The site on this target centres on an isoleucine in a loop, a greasy side chain set among charged and polar neighbours: lysine before it in the chain, asparagine and arginine after. A binder must cover that isoleucine while satisfying the charges around it. The target is a Phage-Barnase-EndoU-ColicinE5/D-RelE like nuclease 3 domain-containing protein from the DPANN group, and the chain shown may be one domain of it.

Target sequence: MGIIFEVIDKINRKIHLSMERWSHIRQHHPNVEYSEEVRETLLHPDKIIMDEREGVENCFKYFKHKNQKSRFLKVVVRFLNTNGFVLSAHFVRDIR

The binder is a nanobody, a single antibody domain that reaches its target mainly through three loops, CDR1 to CDR3.

Starting binder sequence: EVQLVESGGGLVQAGGSLRLSCVASGITLSKHFMAWYRQPPGNERDWVATIYKDRTGYADSVKGRFTVSRDNAKNTLYLQMNSLEPEDTATYYCWDRQDNIWGQGTLVTVSS

The two are predicted to dock like this:
């Protein structure tokens, strides 16, 4: 099982991005160019919206230098207790 | 606009207790992932406790001594601090994690 990164968020929870999930993100959302964009969103989100799905959080961060209209990276994380993993990430125009 | 206002800080002797309050406006606290942080003099801010719905979490250094709670009718977050130690001396902050909004803090000084 390959891991691109593991971070500890501001409330002391582990979150990892697997190679499998990163490949999925790259395939479906090629404008998410760097896994570091995902990592930065987890560490320094501008806003977090709790998802209807239990244990799922949507983290958003603005990337002002992206050459595109959709500049908020939305990172979807699923937590099982204090362990989380990235489900997906893609850019959106607005935080919803 | 979201505002968080902490209160209840002060000077307390080691072994004592203190209850901090964080009154919120512009949000409904029961719907938000809220946290307490503290900044000891000359140090970085450290996470203390979290509360979301019926779930709570605590830093190891305060577990068993501190309790986070919420009064939904008053839209107020609390931190009950028992068995205080000089190392608990810090400015305590209320944090709305979802909106990334901080209060201005309330100072707790624990004397030996």
């Amino acid at each position: 099982m390959g891991i691109i990164f593991e971070v500890i968020d501001k409330i002391n929870r582990k979150i990892h991005l697997s190679m499998e999930r990163w490949s999925h993100i790259r395939q479906h959302h090629p404008n998410v160019e760097y896994s570091e964009e995902v990592r930065e969103t987890l560490l320094h989100p501008d806003k977090i919206i709790m998802d209807e799905r239990e244990g799922v959080e949507n983290c958003f961060k603005y990337f002002k230098h992206k050459n595109q209209k959709s500049r908020f990276l939305k990172v979807v994380v699923r937590f099982l207790n204090t362990n989380g993993f990235v489900l997906s990430a893609h850019f959106v125009r607005d935080i919803r | 606009e979201v505002q968080l206002v902490e209160s209840g800080g002060g000077l307390v002797q080691a072994g004592g207790s203190l209850r901090l309050s964080c009154v919120a406006s512009g949000i409904t606290l029961s719907k938000h992932f809220m946290a307490w942080y503290r900044q000891p003099p000359g140090n970085e801010r450290d996470w203390v406790a979290t509360i979301y719905k019926d779930r709570t979490g605590y830093a190891d250094s305060v577990k068993g001594r501190f309790t986070v709670s919420r009064d939904n009718a008053k839209n107020t977050l609390y931190l009950q601090m028992n068995s205080l130690e000089p190392e608990d001396t810090a400015t305590y902050y209320c944090w709305d994690r979802q909106d990334n909004i901080w209060g201005q803090g309330t100072l707790v000084t624990v004397s030996s």

Binding was never measured here; the structures and the effects described are all computed, the output of a structure prediction model. Residues are numbered sequentially along each chain, not by an antibody scheme.

In the starting model, the target's Ile11 was covered by the binder's Phe33 (CDR1), Thr50 (CDR2), Arg97 (CDR3) and framework Trp47. Beside it, strand residues Ile48 and Met50 extended the greasy surface, touched by Gln98 (CDR3), while Phe33 and Tyr52 (CDR2) also reached Met50. Charges ringed this patch: binder Asp99 paired with target Lys47, and binder Arg97 with target Glu57, although Arg97 also lay near the target's Arg13, a like charge. The starting design was the first running best.

Variant 1: positions 52 and 97

In terms of binding, phenylalanine in place of Tyr52 together with tyrosine in place of Arg97 was predicted to be a large step backward from the running best, which stayed as it was. Tyr52 had packed on the target's Met50, and Arg97 on Ile11 and Ile48 while pairing with Glu57. The model could not place either new side chain with confidence. Losing the positive charge facing Glu57 may have contributed, but the two replacements cannot be separated here.

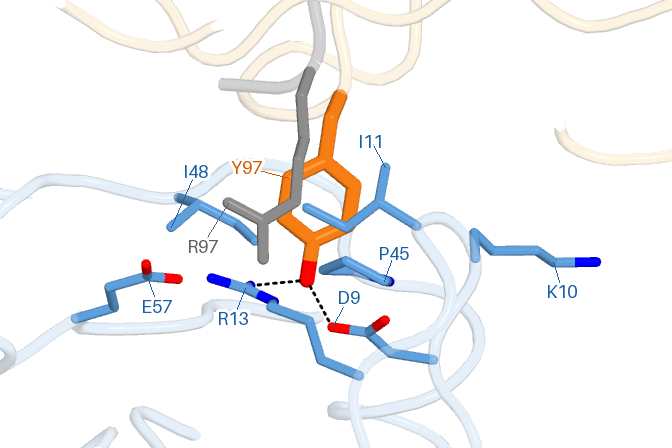
Tyrosine in place of Arg97, with the old side chain in gray, the new one in orange and target residues, including Ile11, Arg13, Ile48 and Glu57, in blue. Each close-up shows one of several predicted models, with close polar atoms joined by dashes; the description keeps to bonds found in a majority of the models.

Variant 2: positions 33 and 98

Regarding the target, the variant with tyrosine in place of Phe33 and asparagine in place of Gln98 was predicted to be a better binder than the running best, and it became the new one. Tyr33 kept the packing on Ile11 and Met50 and added hydrogen bonds to the target's Arg13 and Glu57. Asn98 gave up Gln98's packing on Ile48 and Met50, but its side chain hydrogen-bonded to the backbone of Ile48, and the existing backbone pairing with Ile48 remained. Nearby, Arg97 now formed a salt bridge with Asp9. The added polar contacts plausibly helped, though the pair shares the credit.

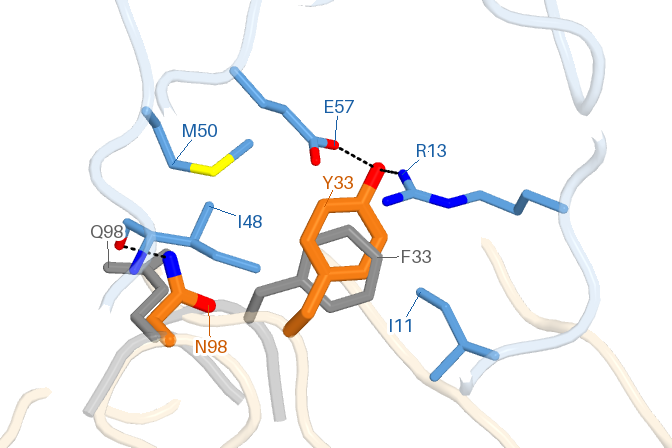
Tyrosine in place of Phe33 and asparagine in place of Gln98, near the target's Ile11, Arg13, Ile48, Met50 and Glu57.

Variant 3: position 33

Under glycine in place of Tyr33, predicted affinity for the target went down sharply, and the running best was kept. Tyr33 had packed on Ile11 and Met50 and hydrogen-bonded to Arg13 and Glu57; Gly33 made no steady contact with the target. Glycine has no side chain, which probably explains the loss: nothing was left to cover the greasy pair or answer the charged one.

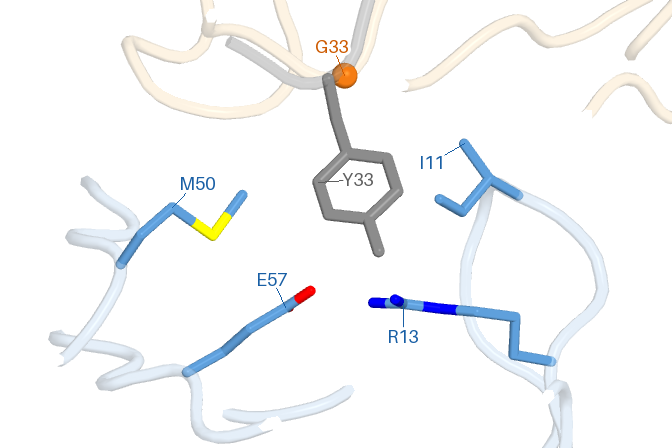
Glycine in place of Tyr33, near the target's Ile11, Arg13, Met50 and Glu57.

Variant 4: positions 33 and 98

Now, when it came to threonine in place of Tyr33 with glutamine in place of Asn98, predicted binding to the target got much worse, so the running best did not change. Thr33 made only slight contact with Ile11. Gln98 recovered its packing on Ile48 and Met50 and kept the backbone pairing, but lost the side-chain hydrogen bond to Ile48's backbone. Threonine is probably too small to do tyrosine's work, though the return of glutamine may also have cost something.

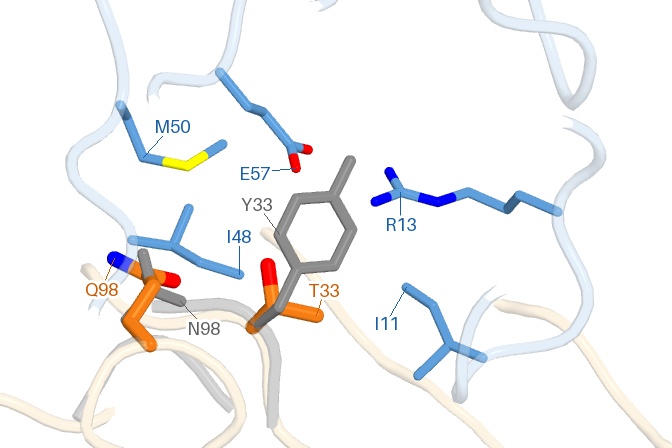
Threonine in place of Tyr33 and glutamine in place of Asn98, near the target's Ile11, Arg13, Ile48, Met50 and Glu57.

Variant 5: position 97

The variant with isoleucine in place of Arg97 was predicted to engage the target less strongly than the running best did, and was not carried forward. Arg97 had paired with Asp9 and packed on Ile11 and Ile48, at the price of sitting close to Arg13. Ile97 escaped that like charge but kept only the packing on Ile11. The lost salt bridge and the narrower greasy contact likely outweighed the relief.

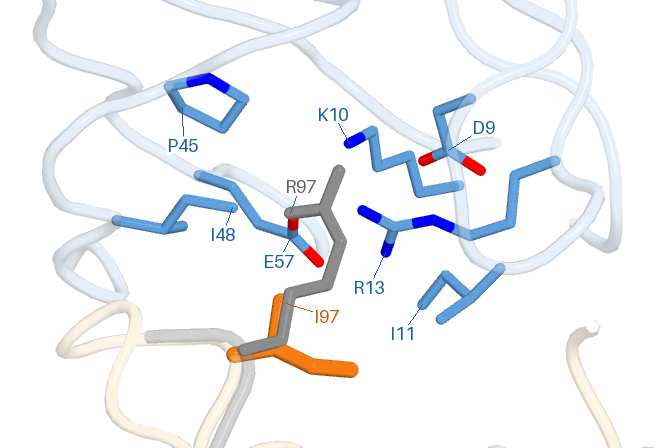
Isoleucine in place of Arg97, near the target's Asp9, Ile11, Arg13 and Ile48.

Variant 6: positions 33 and 52

Scoring of tryptophan in place of Tyr33 with lysine in place of Tyr52 against the target placed it, by prediction, far below the running best, which stood. The model gave no reliable placement for either side chain, so the contacts of Tyr33 and the packing of Tyr52 on Met50 could not be counted on. Tryptophan's extra bulk and lysine's charge near greasy Met50 are both possible causes, and this variant does not tell them apart.

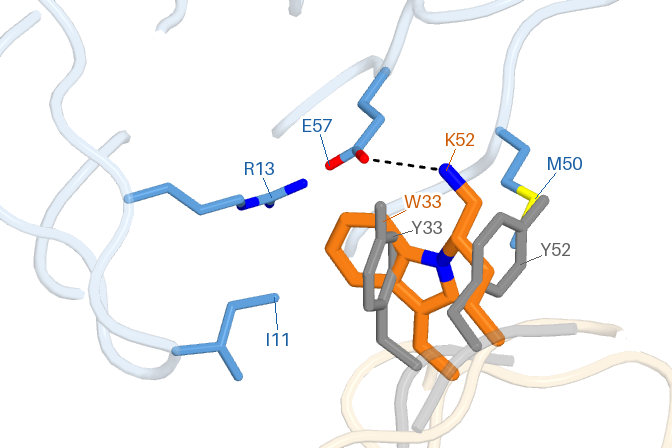
Tryptophan in place of Tyr33, near the target's Ile11, Arg13, Met50 and Glu57.

Variant 7: position 97

In terms of binding, tyrosine in place of Arg97 was predicted to be an improvement over the running best, and it was carried forward. Tyr97 gave up the salt bridge with Asp9 but kept the packing on both Ile11 and Ile48, with no like charge facing Arg13. A broad aromatic side chain probably suits this greasy pair better than a charged one. The same replacement had appeared in the first variant, but there it came with a change at position 52, and with Phe33 and Gln98 still present.

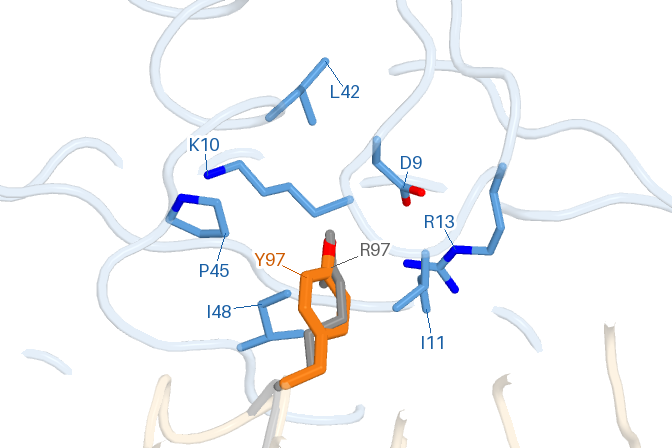
Tyrosine in place of Arg97, near the target's Asp9, Ile11, Arg13 and Ile48.

Variant 8: positions 33 and 52

Regarding the target, the variant with arginine in place of Tyr33 and alanine in place of Tyr52 was predicted to be a much worse binder than the running best, which remained in place. In that running best, Tyr33 packed on Arg13 and Glu57 as well as Ile11 and Met50, and kept its hydrogen bonds to the charged pair. Neither new side chain was placed with confidence. Arginine brings a positive charge towards Arg13, a likely penalty, but alanine's small size may also have hurt.

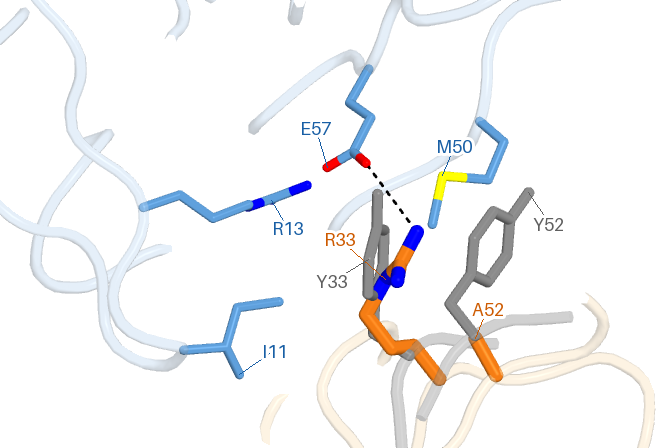
Arginine in place of Tyr33, near the target's Ile11, Arg13, Met50 and Glu57.

Variant 9: position 31

Under tyrosine in place of Lys31, predicted affinity for the target held steady, and the running best was retained. Lys31, in CDR1, had only grazed the target's Met50, and Tyr31 did the same. A side chain at the margin of the interface probably has little influence, whatever its chemistry.

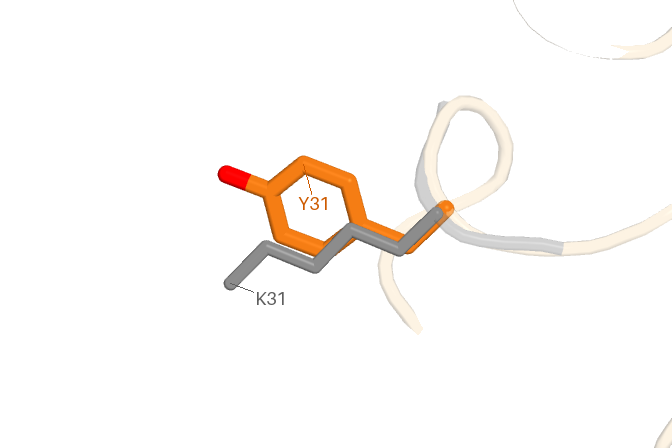
Tyrosine in place of Lys31, with no target residue close enough to be drawn.

Variant 10: position 50

Now, when it came to asparagine in place of Thr50, predicted binding to the target got much worse, and the running best was kept. Both side chains packed on Ile11, so the listed contacts do not explain so large a drop. One possibility is that asparagine, more polar and without threonine's methyl group, is a poorer partner for isoleucine.

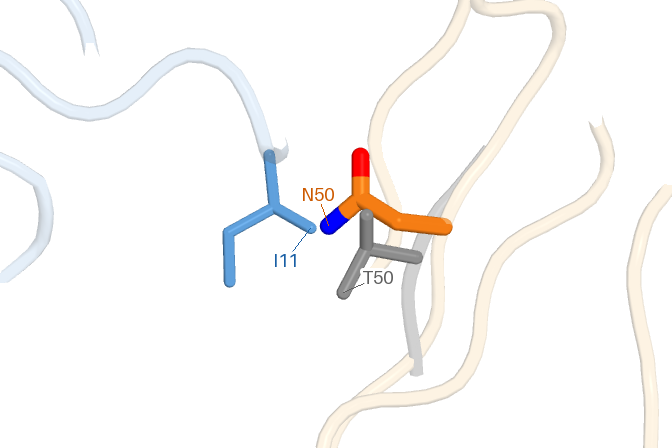
Asparagine in place of Thr50, near the target's Ile11.

Variant 11: position 97

The variant with leucine in place of Tyr97 was predicted to engage the target less strongly than the running best did, and it was set aside. Leu97 still packed on Ile11 and Ile48, so the list of contacts alone does not account for the result. Leucine is greasy but lacks an aromatic ring, and probably covers less of the surface.

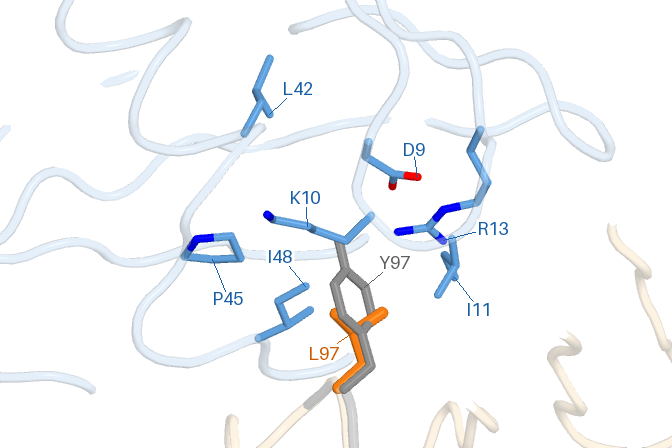
Leucine in place of Tyr97, near the target's Ile11, Arg13, Leu42 and Ile48.

Variant 12: position 99

Scoring of asparagine in place of Asp99 against the target placed it, by prediction, about level with the running best, which was left unchanged. Asp99 had formed a salt bridge with the target's Lys47; Asn99 replaced it with a hydrogen bond. A polar partner for the lysine seems to suffice here, with or without a full negative charge.

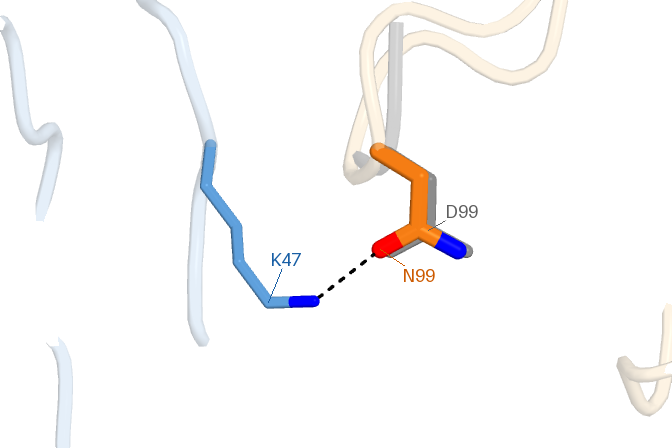
Asparagine in place of Asp99, near the target's Lys47.

Variant 13: positions 33 and 99

In terms of binding, tryptophan in place of Tyr33 with lysine in place of Asp99 was predicted to be a large step backward from the running best, which held its place. Neither new side chain had a dependable position in the model. Lysine at 99 would set a positive charge against Lys47, a likely source of repulsion, but the larger ring at 33 could be at fault too.

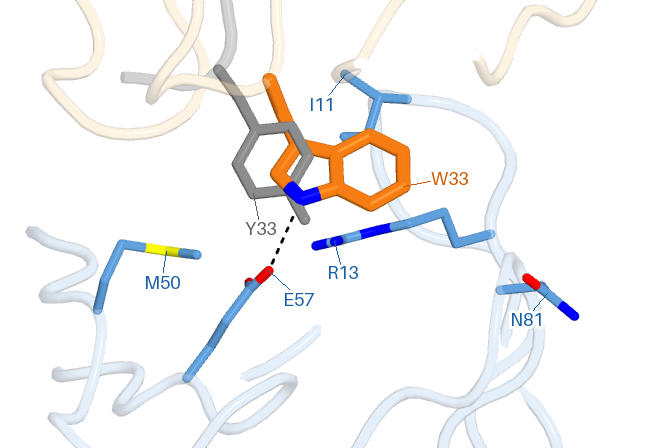
Tryptophan in place of Tyr33, near the target's Ile11, Arg13, Met50, Glu57 and Asn81.

Variant 14: position 98

Regarding the target, the variant with leucine in place of Asn98 was predicted to be a much worse binder than the running best, and was not adopted. Leu98 kept the backbone pairing with Ile48 and packed on Ile48 and Met50, but could not replace the side-chain hydrogen bond to Ile48's backbone. Tyr33 also lost its packing on Glu57. The missing polar contact probably mattered more than the added greasy one.

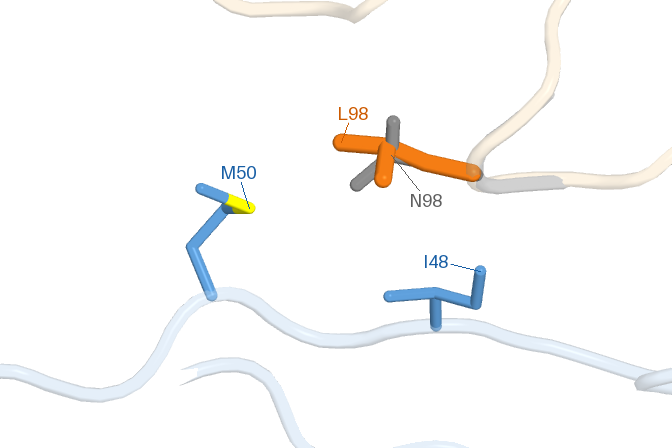
Leucine in place of Asn98, near the target's Ile48 and Met50.

Variant 15: position 98

Under threonine in place of Asn98, predicted affinity for the target went down sharply, and the running best was unchanged. Thr98 kept the backbone pairing and packed on Ile48, but the side-chain hydrogen bond was again absent. Threonine is polar, yet shorter than asparagine and without its amide, so it is probably a poor substitute.

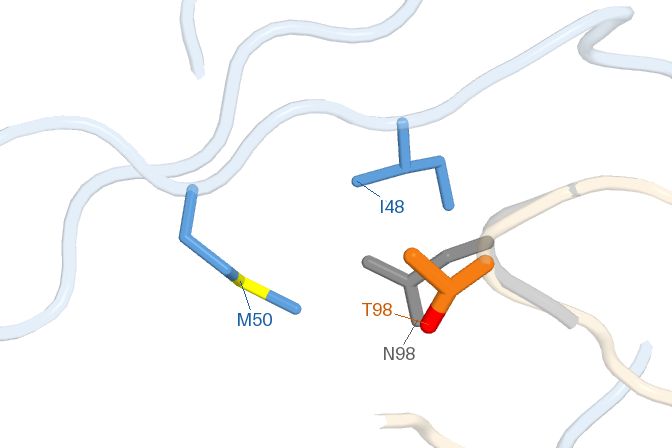
Threonine in place of Asn98, near the target's Ile48 and Met50.

Variant 16: positions 31 and 97

Now, when it came to isoleucine in place of Lys31 with phenylalanine in place of Tyr97, predicted binding to the target stayed about where it was, and the running best was not replaced. Ile31 still only brushed Met50, and Phe97 packed on Ile11 and Ile48 as Tyr97 had. Phenylalanine keeps the aromatic ring and drops the hydroxyl, which suggests that the ring matters more, unless the two replacements offset each other.

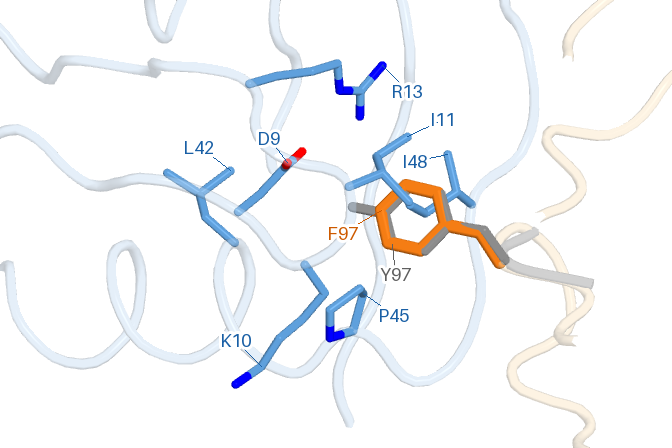
Phenylalanine in place of Tyr97, near the target's Ile11, Arg13, Leu42 and Ile48.

What the site asks for

The overall best was the variant with tyrosine in place of Arg97, built on the earlier tyrosine at 33 and asparagine at 98. It was predicted to bind far better than the starting design.

Final binder sequence: EVQLVESGGGLVQAGGSLRLSCVASGITLSKHYMAWYRQPPGNERDWVATIYKDRTGYADSVKGRFTVSRDNAKNTLYLQMNSLEPEDTATYYCWDYNDNIWGQGTLVTVSS

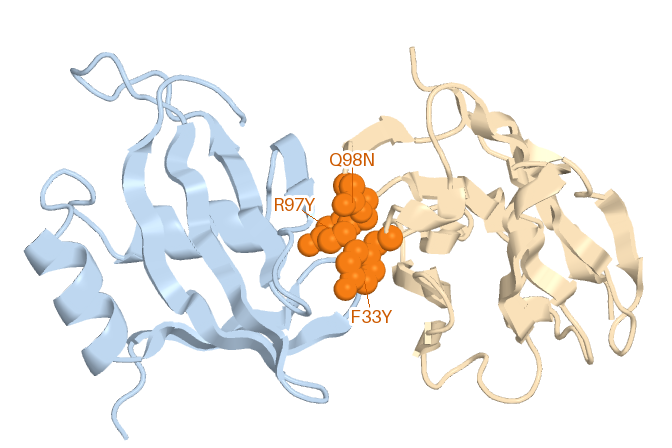
The whole final complex, with the target in pale blue, the binder in pale orange and the side chains that differ from the start as orange spheres.

The predictions favor a binder that covers Ile11, Ile48 and Met50 while meeting the polar and charged groups around them. Position 33 carries much of this load. Tyrosine suits it, joining a ring that packs on Ile11 and Met50 to hydrogen bonds with Arg13 and Glu57. Glycine alone was costly there; threonine, tryptophan and arginine also fared badly, but always beside a second replacement.

Position 97 favors a flat aromatic side chain over Ile11 and Ile48. Tyrosine did better than arginine, isoleucine or leucine, and phenylalanine looked equivalent in a paired test. Position 98 favors asparagine, whose side chain reaches the backbone of Ile48; leucine and threonine kept the backbone pairing and still lost heavily. At position 50, threonine is worth keeping over asparagine, though the contacts do not show why.

Position 99 needs a polar partner for Lys47, either aspartate or asparagine, and a positive charge there is best avoided on general grounds, since lysine was tried only in combination. Position 31 appears tolerant. Position 52 remains open: every change from tyrosine came with another replacement, and all those variants fared far worse. Framework Tyr37 and Trp47, with Trp95 in CDR3, touch Lys10, Ile11 and Asn12 in the final model, but were never varied, so their importance is untested.